# Fitting a nanobody to an aromatic loop on a DUF3426 protein

This site on the DUF3426 domain-containing protein from Methylobacterium posed a mixed chemical problem. A binder had to cover a loop of tyrosine, tryptophan, glycine and proline while also accommodating the charged side chains and backbone polar groups beside it.

Target sequence: MAFSLTGPVRADAPLAVEARLHTPPDSHEPQRALVAVSNAGPDAVARLTLACTFLGGDDATLERGTATIGPVAAGETARAEVIYYGWPRARRVACARTGP

Starting nanobody (VHH): QVKLEESGGGLVQAGGSLRLSCAASGRNLIIYAVGWFRQTPGKERELVAAINYRTGKTHYADSVKGRFTISRDNAKSTVYLQMNSLKPEDTAVYYCAARYLGRPGAYWGPGTQVTVSS

In silico complex, binder last:
Amino acid sequence: MAFSLTGPVRADAPLAVEARLHTPPDSHEPQRALVAVSNAGPDAVARLTLACTFLGGDDATLERGTATIGPVAAGETARAEVIYYGWPRARRVACARTGP
Amino acid sequence: QVKLEESGGGLVQAGGSLRLSCAASGRNLIIYAVGWFRQTPGKERELVAAINYRTGKTHYADSVKGRFTISRDNAKSTVYLQMNSLKPEDTAVYYCAARYLGRPGAYWGPGTQVTVSS
């Protein structure tokens, strides 16, 4: 396998996606999924799509949101936010890469 | 400029009904969600009912479920709270609040008093 300077997006790129739900103390402000994408691989990732699901009581789905992140250079971490503007407040959020 | 105005509050006997209205305005703004909140003196505002404009989903506090209904008109500028089978513990100032896409925070109306006599 030759190292590519501008090589194609690899489906198995070693990206770690972590998310935290930020709940402001004042209910005036919307909640946010604070997402970090870390690239431990040797190649940059030009762009990726994330999906976040905001969950309420009893794991009821409140809303799904998306974001795009990029580029994420080799060895770097990029950050994004997915905003939940609705009510009631979410109890949890789960985020994952959905493309490419 | 964003402006929210509640109406329809008042005094009603227990078991009765009221319908609250919330007129929301704002040029070039997309409503994301509207919520009805209520507050008694010395306590924090509590969410009573909400509607998400993006999904159409509604939510109700357990204390009002089955008795209150949130709805909106087709013009999407007015939201209603139908309150049936009212109880003295429903006595509060009722506020509508709206969140707009891309804007920080919520916008609040001045509130309308609802008093339920036993």

Numbering is sequential along each chain and follows no antibody scheme. All structures and outcomes here were computed, with each design judged on its predicted interface and not in an assay.

In the starting model, binder residues A33, F37, L47, A50, A97, R99 and A106 surrounded target W87. Binder Y32, R99, L101 and G102 met target Y85, and binder Y32, N52 and R54 made polar contacts with target E63. Each design was made from, and compared with, the best one so far, called the parent sequence.

## 1. G35M and L101S

Predicted affinity decreased sharply with G35M and L101S together. In the parent sequence, G35 in CDR1 had grazed target W87, and L101 in CDR3 had rested against target Y85. The variant could not be placed reliably. Methionine may have crowded the tryptophan and serine may have given up hydrophobic contact, but this design could not separate the two effects.

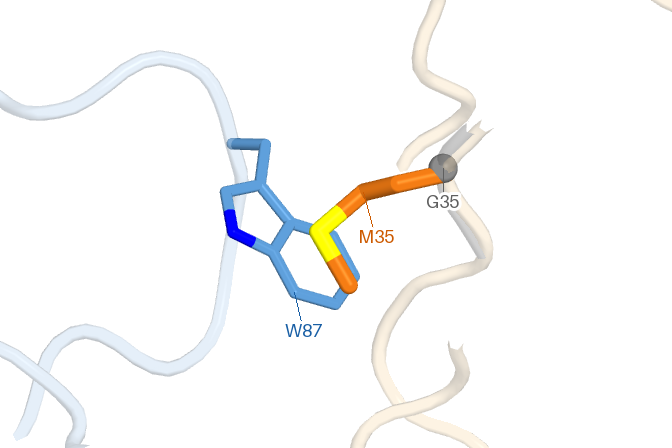
G35M is shown near target W87 with the variant laid onto the parent's pose, the old side chain in gray, the new one in orange and the target in blue. Dashes in these pictures mark polar contacts in a single prediction; the text counts only contacts that most of the models share.

## 2. G35L

G35L alone ranked far worse. No dependable binding pose emerged. Glycine has only a hydrogen for a side chain, so its faint contact with target W87 suggested that its job was to leave room for the indole ring.

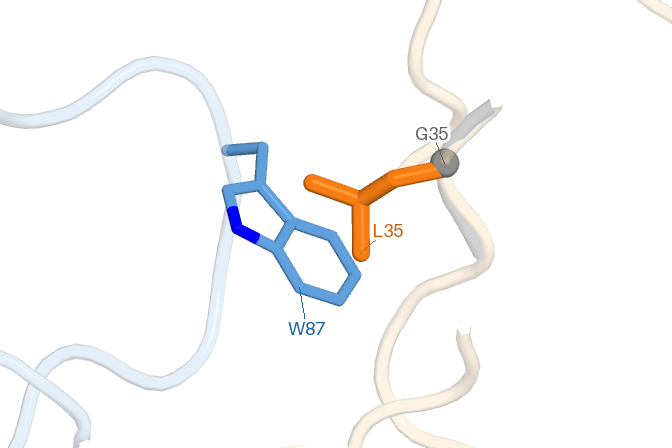
G35L is overlaid on the parent's pose beside target W87.

## 3. V34Y

V34Y was predicted to be neutral and was not kept. Valine and tyrosine alike only brushed target W87 from this CDR1 position, so the added bulk probably pointed elsewhere. The salt bridge from binder R54 to target E63 disappeared without an evident net cost.

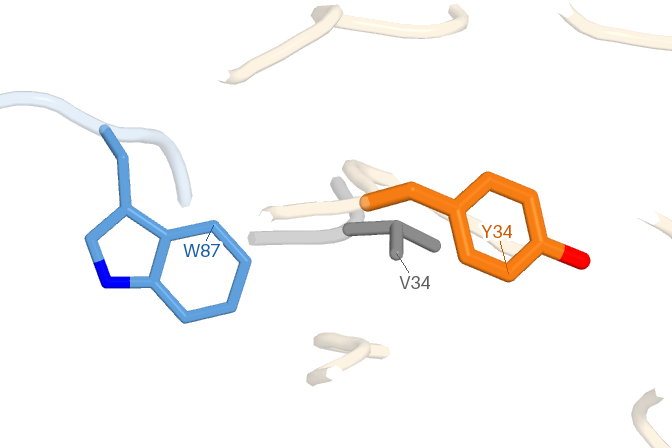
V34Y is shown with target W87.

## 4. G35Y

With G35Y, the modelled interface deteriorated severely. Glycine's light touch on target W87 gave way to an uncertain pose, plausibly because the phenol ring competed for the tryptophan's space.

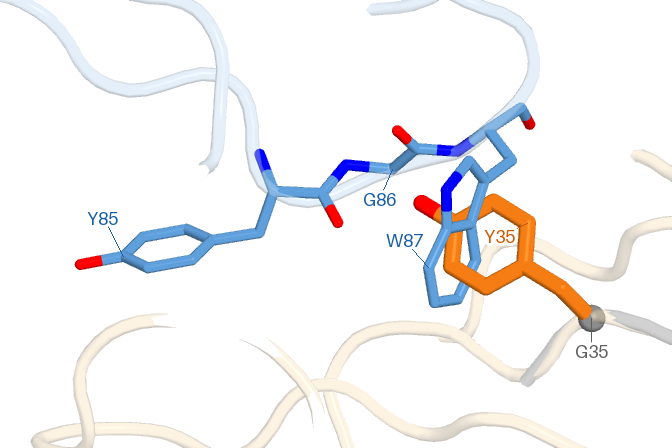
G35Y is superposed on the parent's pose with target Y85, G86 and W87.

## 5. N52H

N52H, in CDR2, was predicted to weaken binding. Asparagine had hydrogen-bonded to target E63. Histidine might have failed to reproduce that geometry, although the complex was too uncertain to tell.

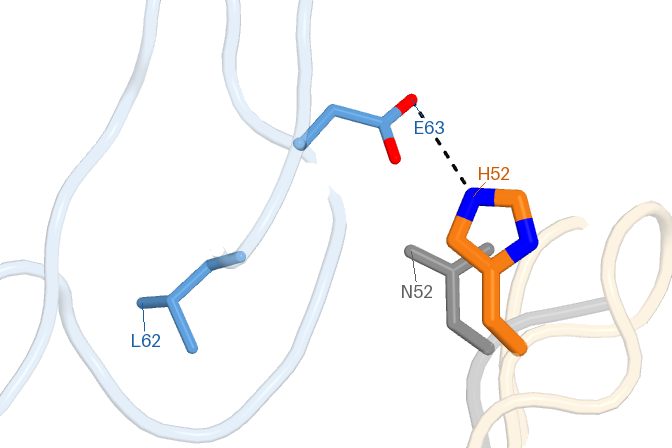
N52H appears with target L62 and E63.

## 6. A97G

A97G left predicted affinity about the same, and the parent sequence stayed. Alanine at the base of CDR3 had packed against target W87, whereas glycine hardly reached it. That methyl group appeared dispensable, perhaps because other residues still enclosed the ring.

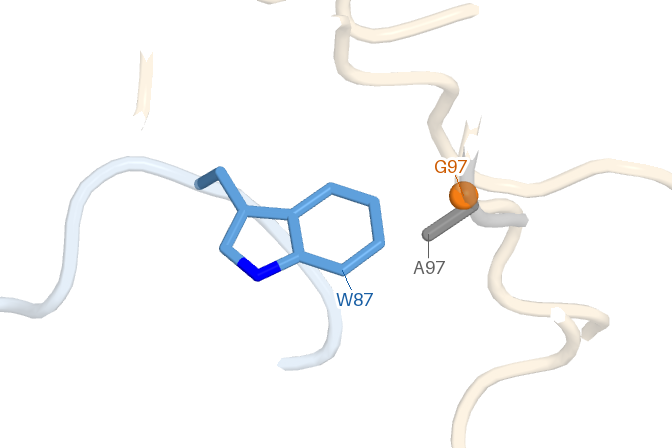
A97G is drawn beside target W87.

## 7. A98Y

The neighbouring CDR3 mutation A98Y ranked level with the parent sequence and was not carried forward. Neither side chain made more than marginal contact with target W87, so the larger ring seemed to add nothing useful.

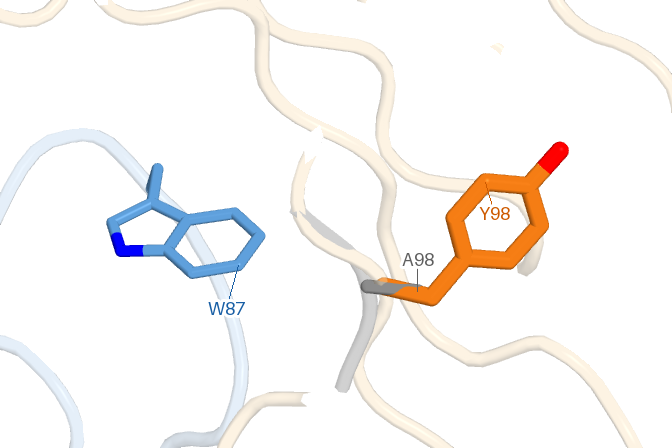
A98Y is shown alongside target W87.

## 8. N52D

N52D was predicted to be strongly deleterious. No reliable pose remained. Aspartate is nearly the size of asparagine, but it replaced a hydrogen-bond donor to target E63 with a negative charge, making repulsion a likely explanation.

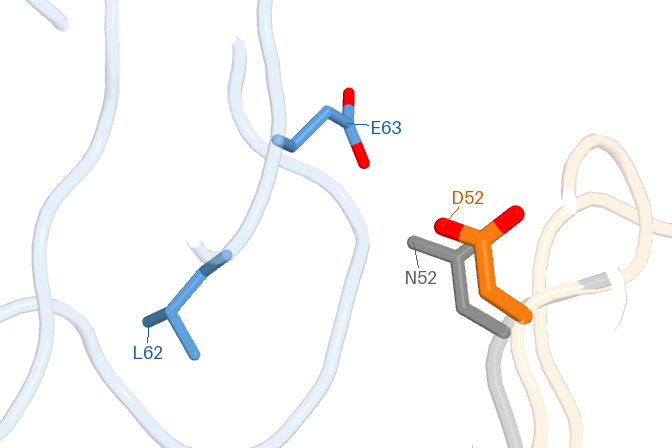
N52D is shown with target L62 and E63.

## 9. Y32D and V34L

The CDR1 pair Y32D and V34L ranked far worse. Binder Y32 had hydrogen-bonded to target E63 and lain against E63, Y85 and G86, while binder V34 scarcely met target W87. The variant's placement was uncertain. Losing a ring and putting an acid near the glutamate could explain the result, but neither mutation was tested alone.

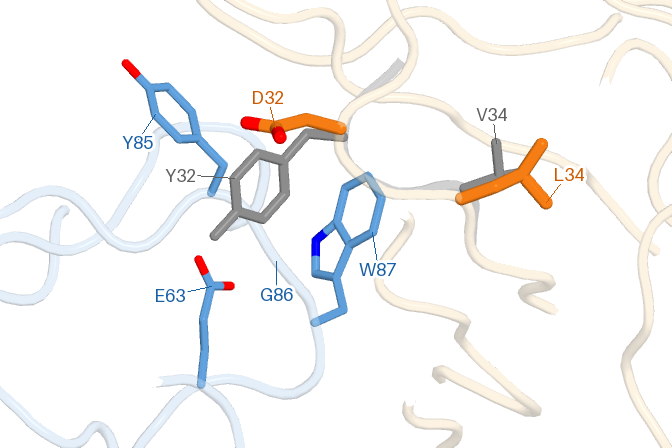
Y32D and V34L appear with target E63, Y85, G86 and W87.

## 10. H59D and G102Q

Combining H59D with G102Q greatly decreased predicted affinity. H59 in CDR2 had leaned on target P88, and the backbone of G102 in CDR3 had hydrogen-bonded to target Y85. Without a trustworthy pose, either change remained suspect: aspartate might have covered the proline poorly, or glutamine might have disturbed a loop shape that needed glycine.

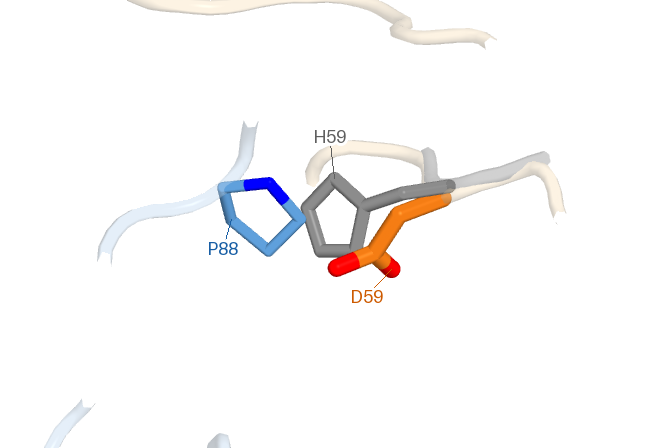
H59D is laid onto the parent's pose next to target P88.

## 11. G35N

G35N was predicted to weaken binding greatly. Where glycine had just reached target W87, asparagine yielded no convincing complex. A polar side chain thus fared like the hydrophobic ones, pointing to size as the problem.

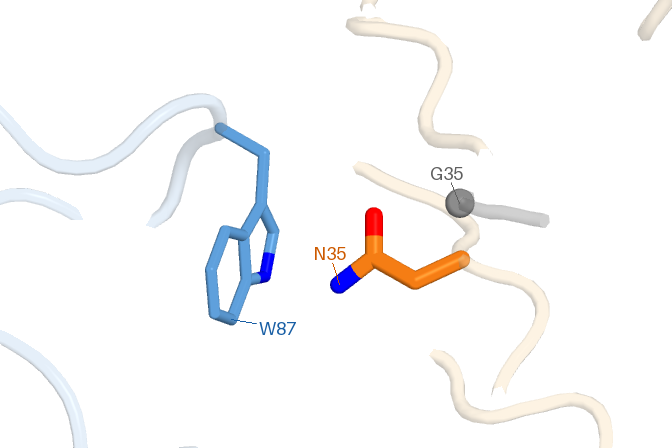
G35N is drawn with target W87.

## 12. R99M

The modelled interface improved with R99M, and this design became the parent sequence. The CDR3 arginine had hydrogen-bonded to the backbone of target S27, E29, Y85 and G86 and packed against Y85 and W87. Methionine gave up those bonds and nestled against target P30, Y85, G86 and W87.

A flexible, nonpolar chain probably suited these rings better than a charge that is costly to remove from water. The gain came even though binder Y32 lost its hydrogen bond and packing with target E63, and binder L101 lost its packing against target Y85.

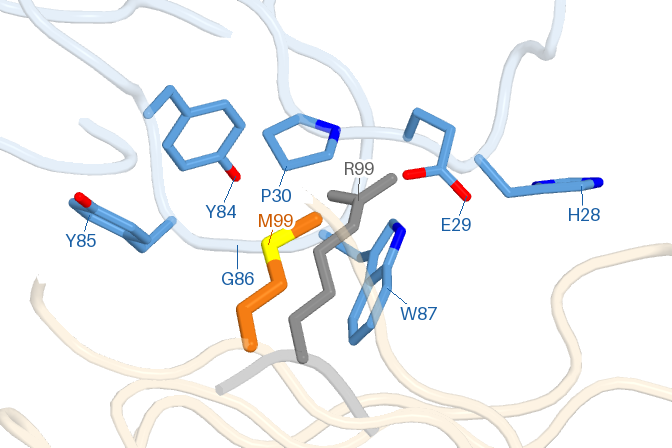
R99M is shown among target H28, E29, P30, Y84, Y85, G86 and W87.

## 13. G35L

On the parent sequence carrying M99, G35L ranked far worse. As before, replacing the glycine at the edge of target W87 left no credible pose. The methionine had apparently created no extra room there.

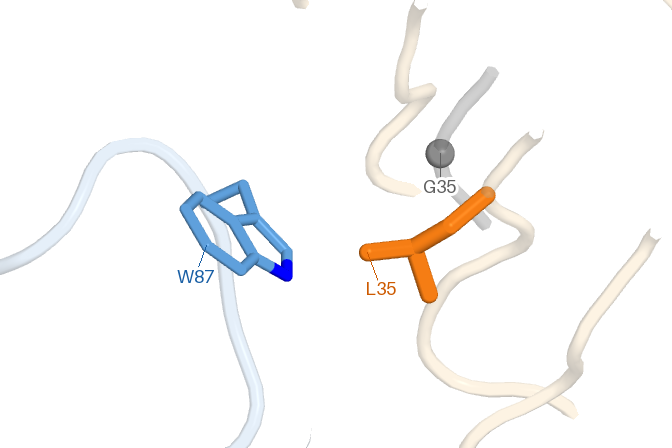
G35L appears beside target W87.

## 14. G105N

Predicted affinity increased with G105N, which joined R99M in the parent sequence. This CDR3 glycine had only skimmed target E29 and P30, whereas asparagine hydrogen-bonded to E29. An amide donor is a natural partner for a carboxylate and probably helped. Binder L101 also regained its packing against target Y85.

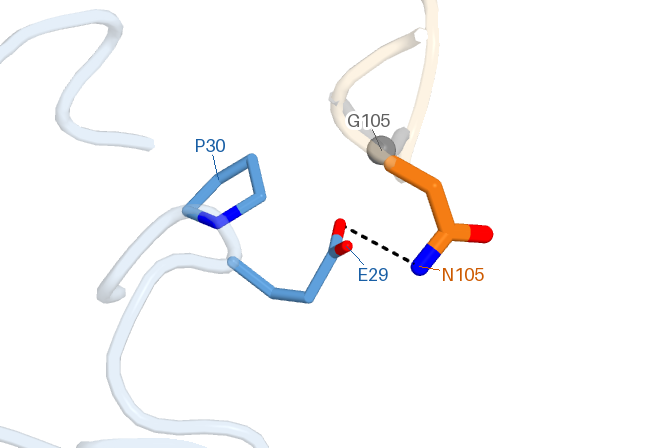
G105N is shown with target E29 and P30.

## 15. Y32L and N52F

Y32L and N52F together were predicted to be beneficial, and both were carried forward. Leucine preserved the tyrosine's packing against target Y85. Binder N52 by then made only slight contact with target L62 and E63, while phenylalanine lay against target L62, E63, Y84 and G86.

That broader coverage was a plausible source of the gain, though neither mutation was isolated. Histidine and aspartate had been tried at binder position 52 when there was still a hydrogen bond to lose, and both are more polar than phenylalanine. The new model also brought binder R54 near target R64, a potentially unfavorable pairing of positive charges.

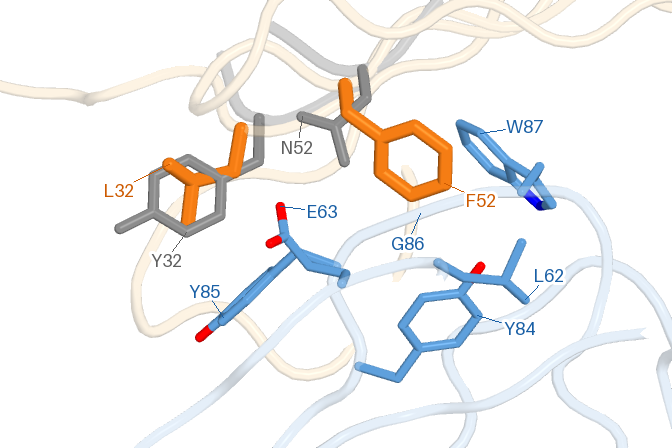
N52F and Y32L are drawn with target L62, E63, Y84, Y85, G86 and W87.

## 16. G35V

G35V caused a large decrease in predicted affinity. The binder could no longer be positioned with confidence. Even valine, the smallest replacement tried here, seemed too bulky for the space glycine had left beside target W87.

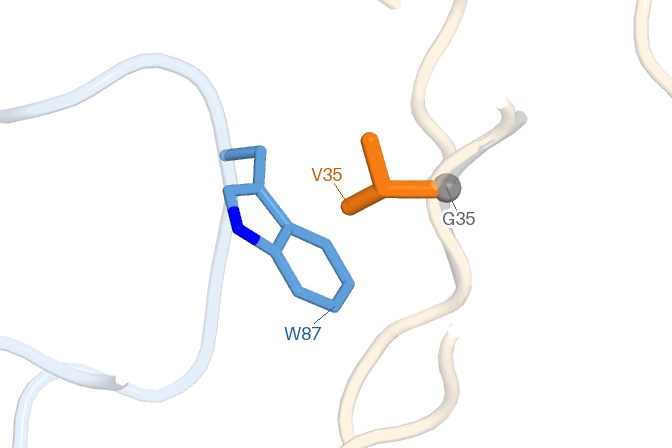
G35V is overlaid on the parent's pose near target W87.

## 17. H59I

The modelled interface deteriorated sharply with H59I. Histidine had sat against target P88, and isoleucine gave no reliable arrangement. A flat ring may have suited the proline better than a branched chain. That would also fit the design containing H59D, but the contacts did not establish the cause.

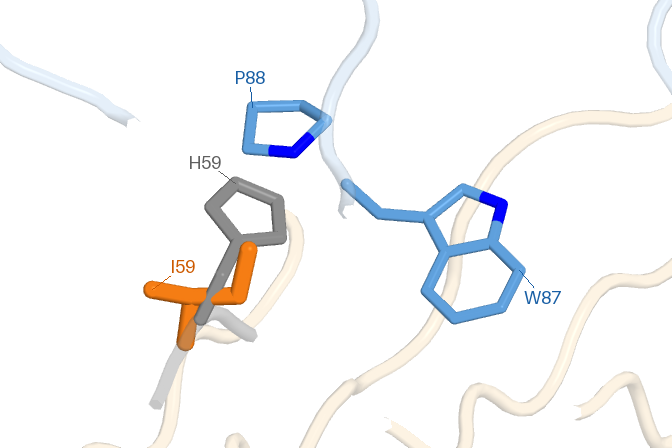
H59I is shown with target W87 and P88.

## What this target wanted from a binder

The best design was number 15, carrying Y32L, N52F, R99M and G105N. It ranked far better than the starting nanobody, and its interface was predicted with confidence.

Final sequence: QVKLEESGGGLVQAGGSLRLSCAASGRNLIILAVGWFRQTPGKERELVAAIFYRTGKTHYADSVKGRFTISRDNAKSTVYLQMNSLKPEDTAVYYCAAMYLGRPNAYWGPGTQVTVSS

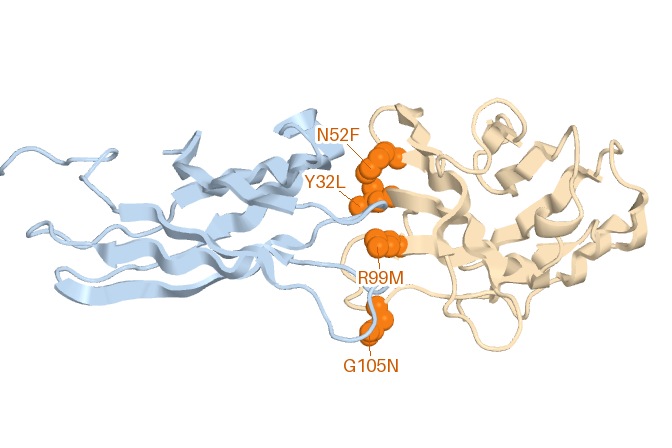
The whole final complex is shown with the target in pale blue, the binder in pale orange and the side chains that differ from the start as orange spheres.

The predictions favored a roomy, nonpolar pocket for target W87, lined by binder A33, F37, L47, A50, A97, M99 and A106, with glycine at position 35. Methionine was preferred to arginine at 99, while 97 tolerated glycine. Beside the pocket, the models favored the binder pair L32 and F52, with leucine against target Y85 and phenylalanine spanning the target's strand and aromatic loop. Binder L101 and the backbone of G102 also held target Y85.

Around that core, the predictions favored an amide at binder position 105 for target E29 and histidine at binder position 59 against target P88. The best model also had a salt bridge from binder R54 to target E63, a hydrogen bond from binder K57 to the backbone of target T61, and framework W108 against target H28 and E29, though these binder positions were never varied.

The models argued against every replacement tried for binder G35, against isoleucine at 59, and against histidine or aspartate at 52 in the starting background. Aspartate at binder 32 or 59 was also suspect, but was tested only in double mutants. Extra aromatic bulk at binder 34 or 98 brought no predicted benefit.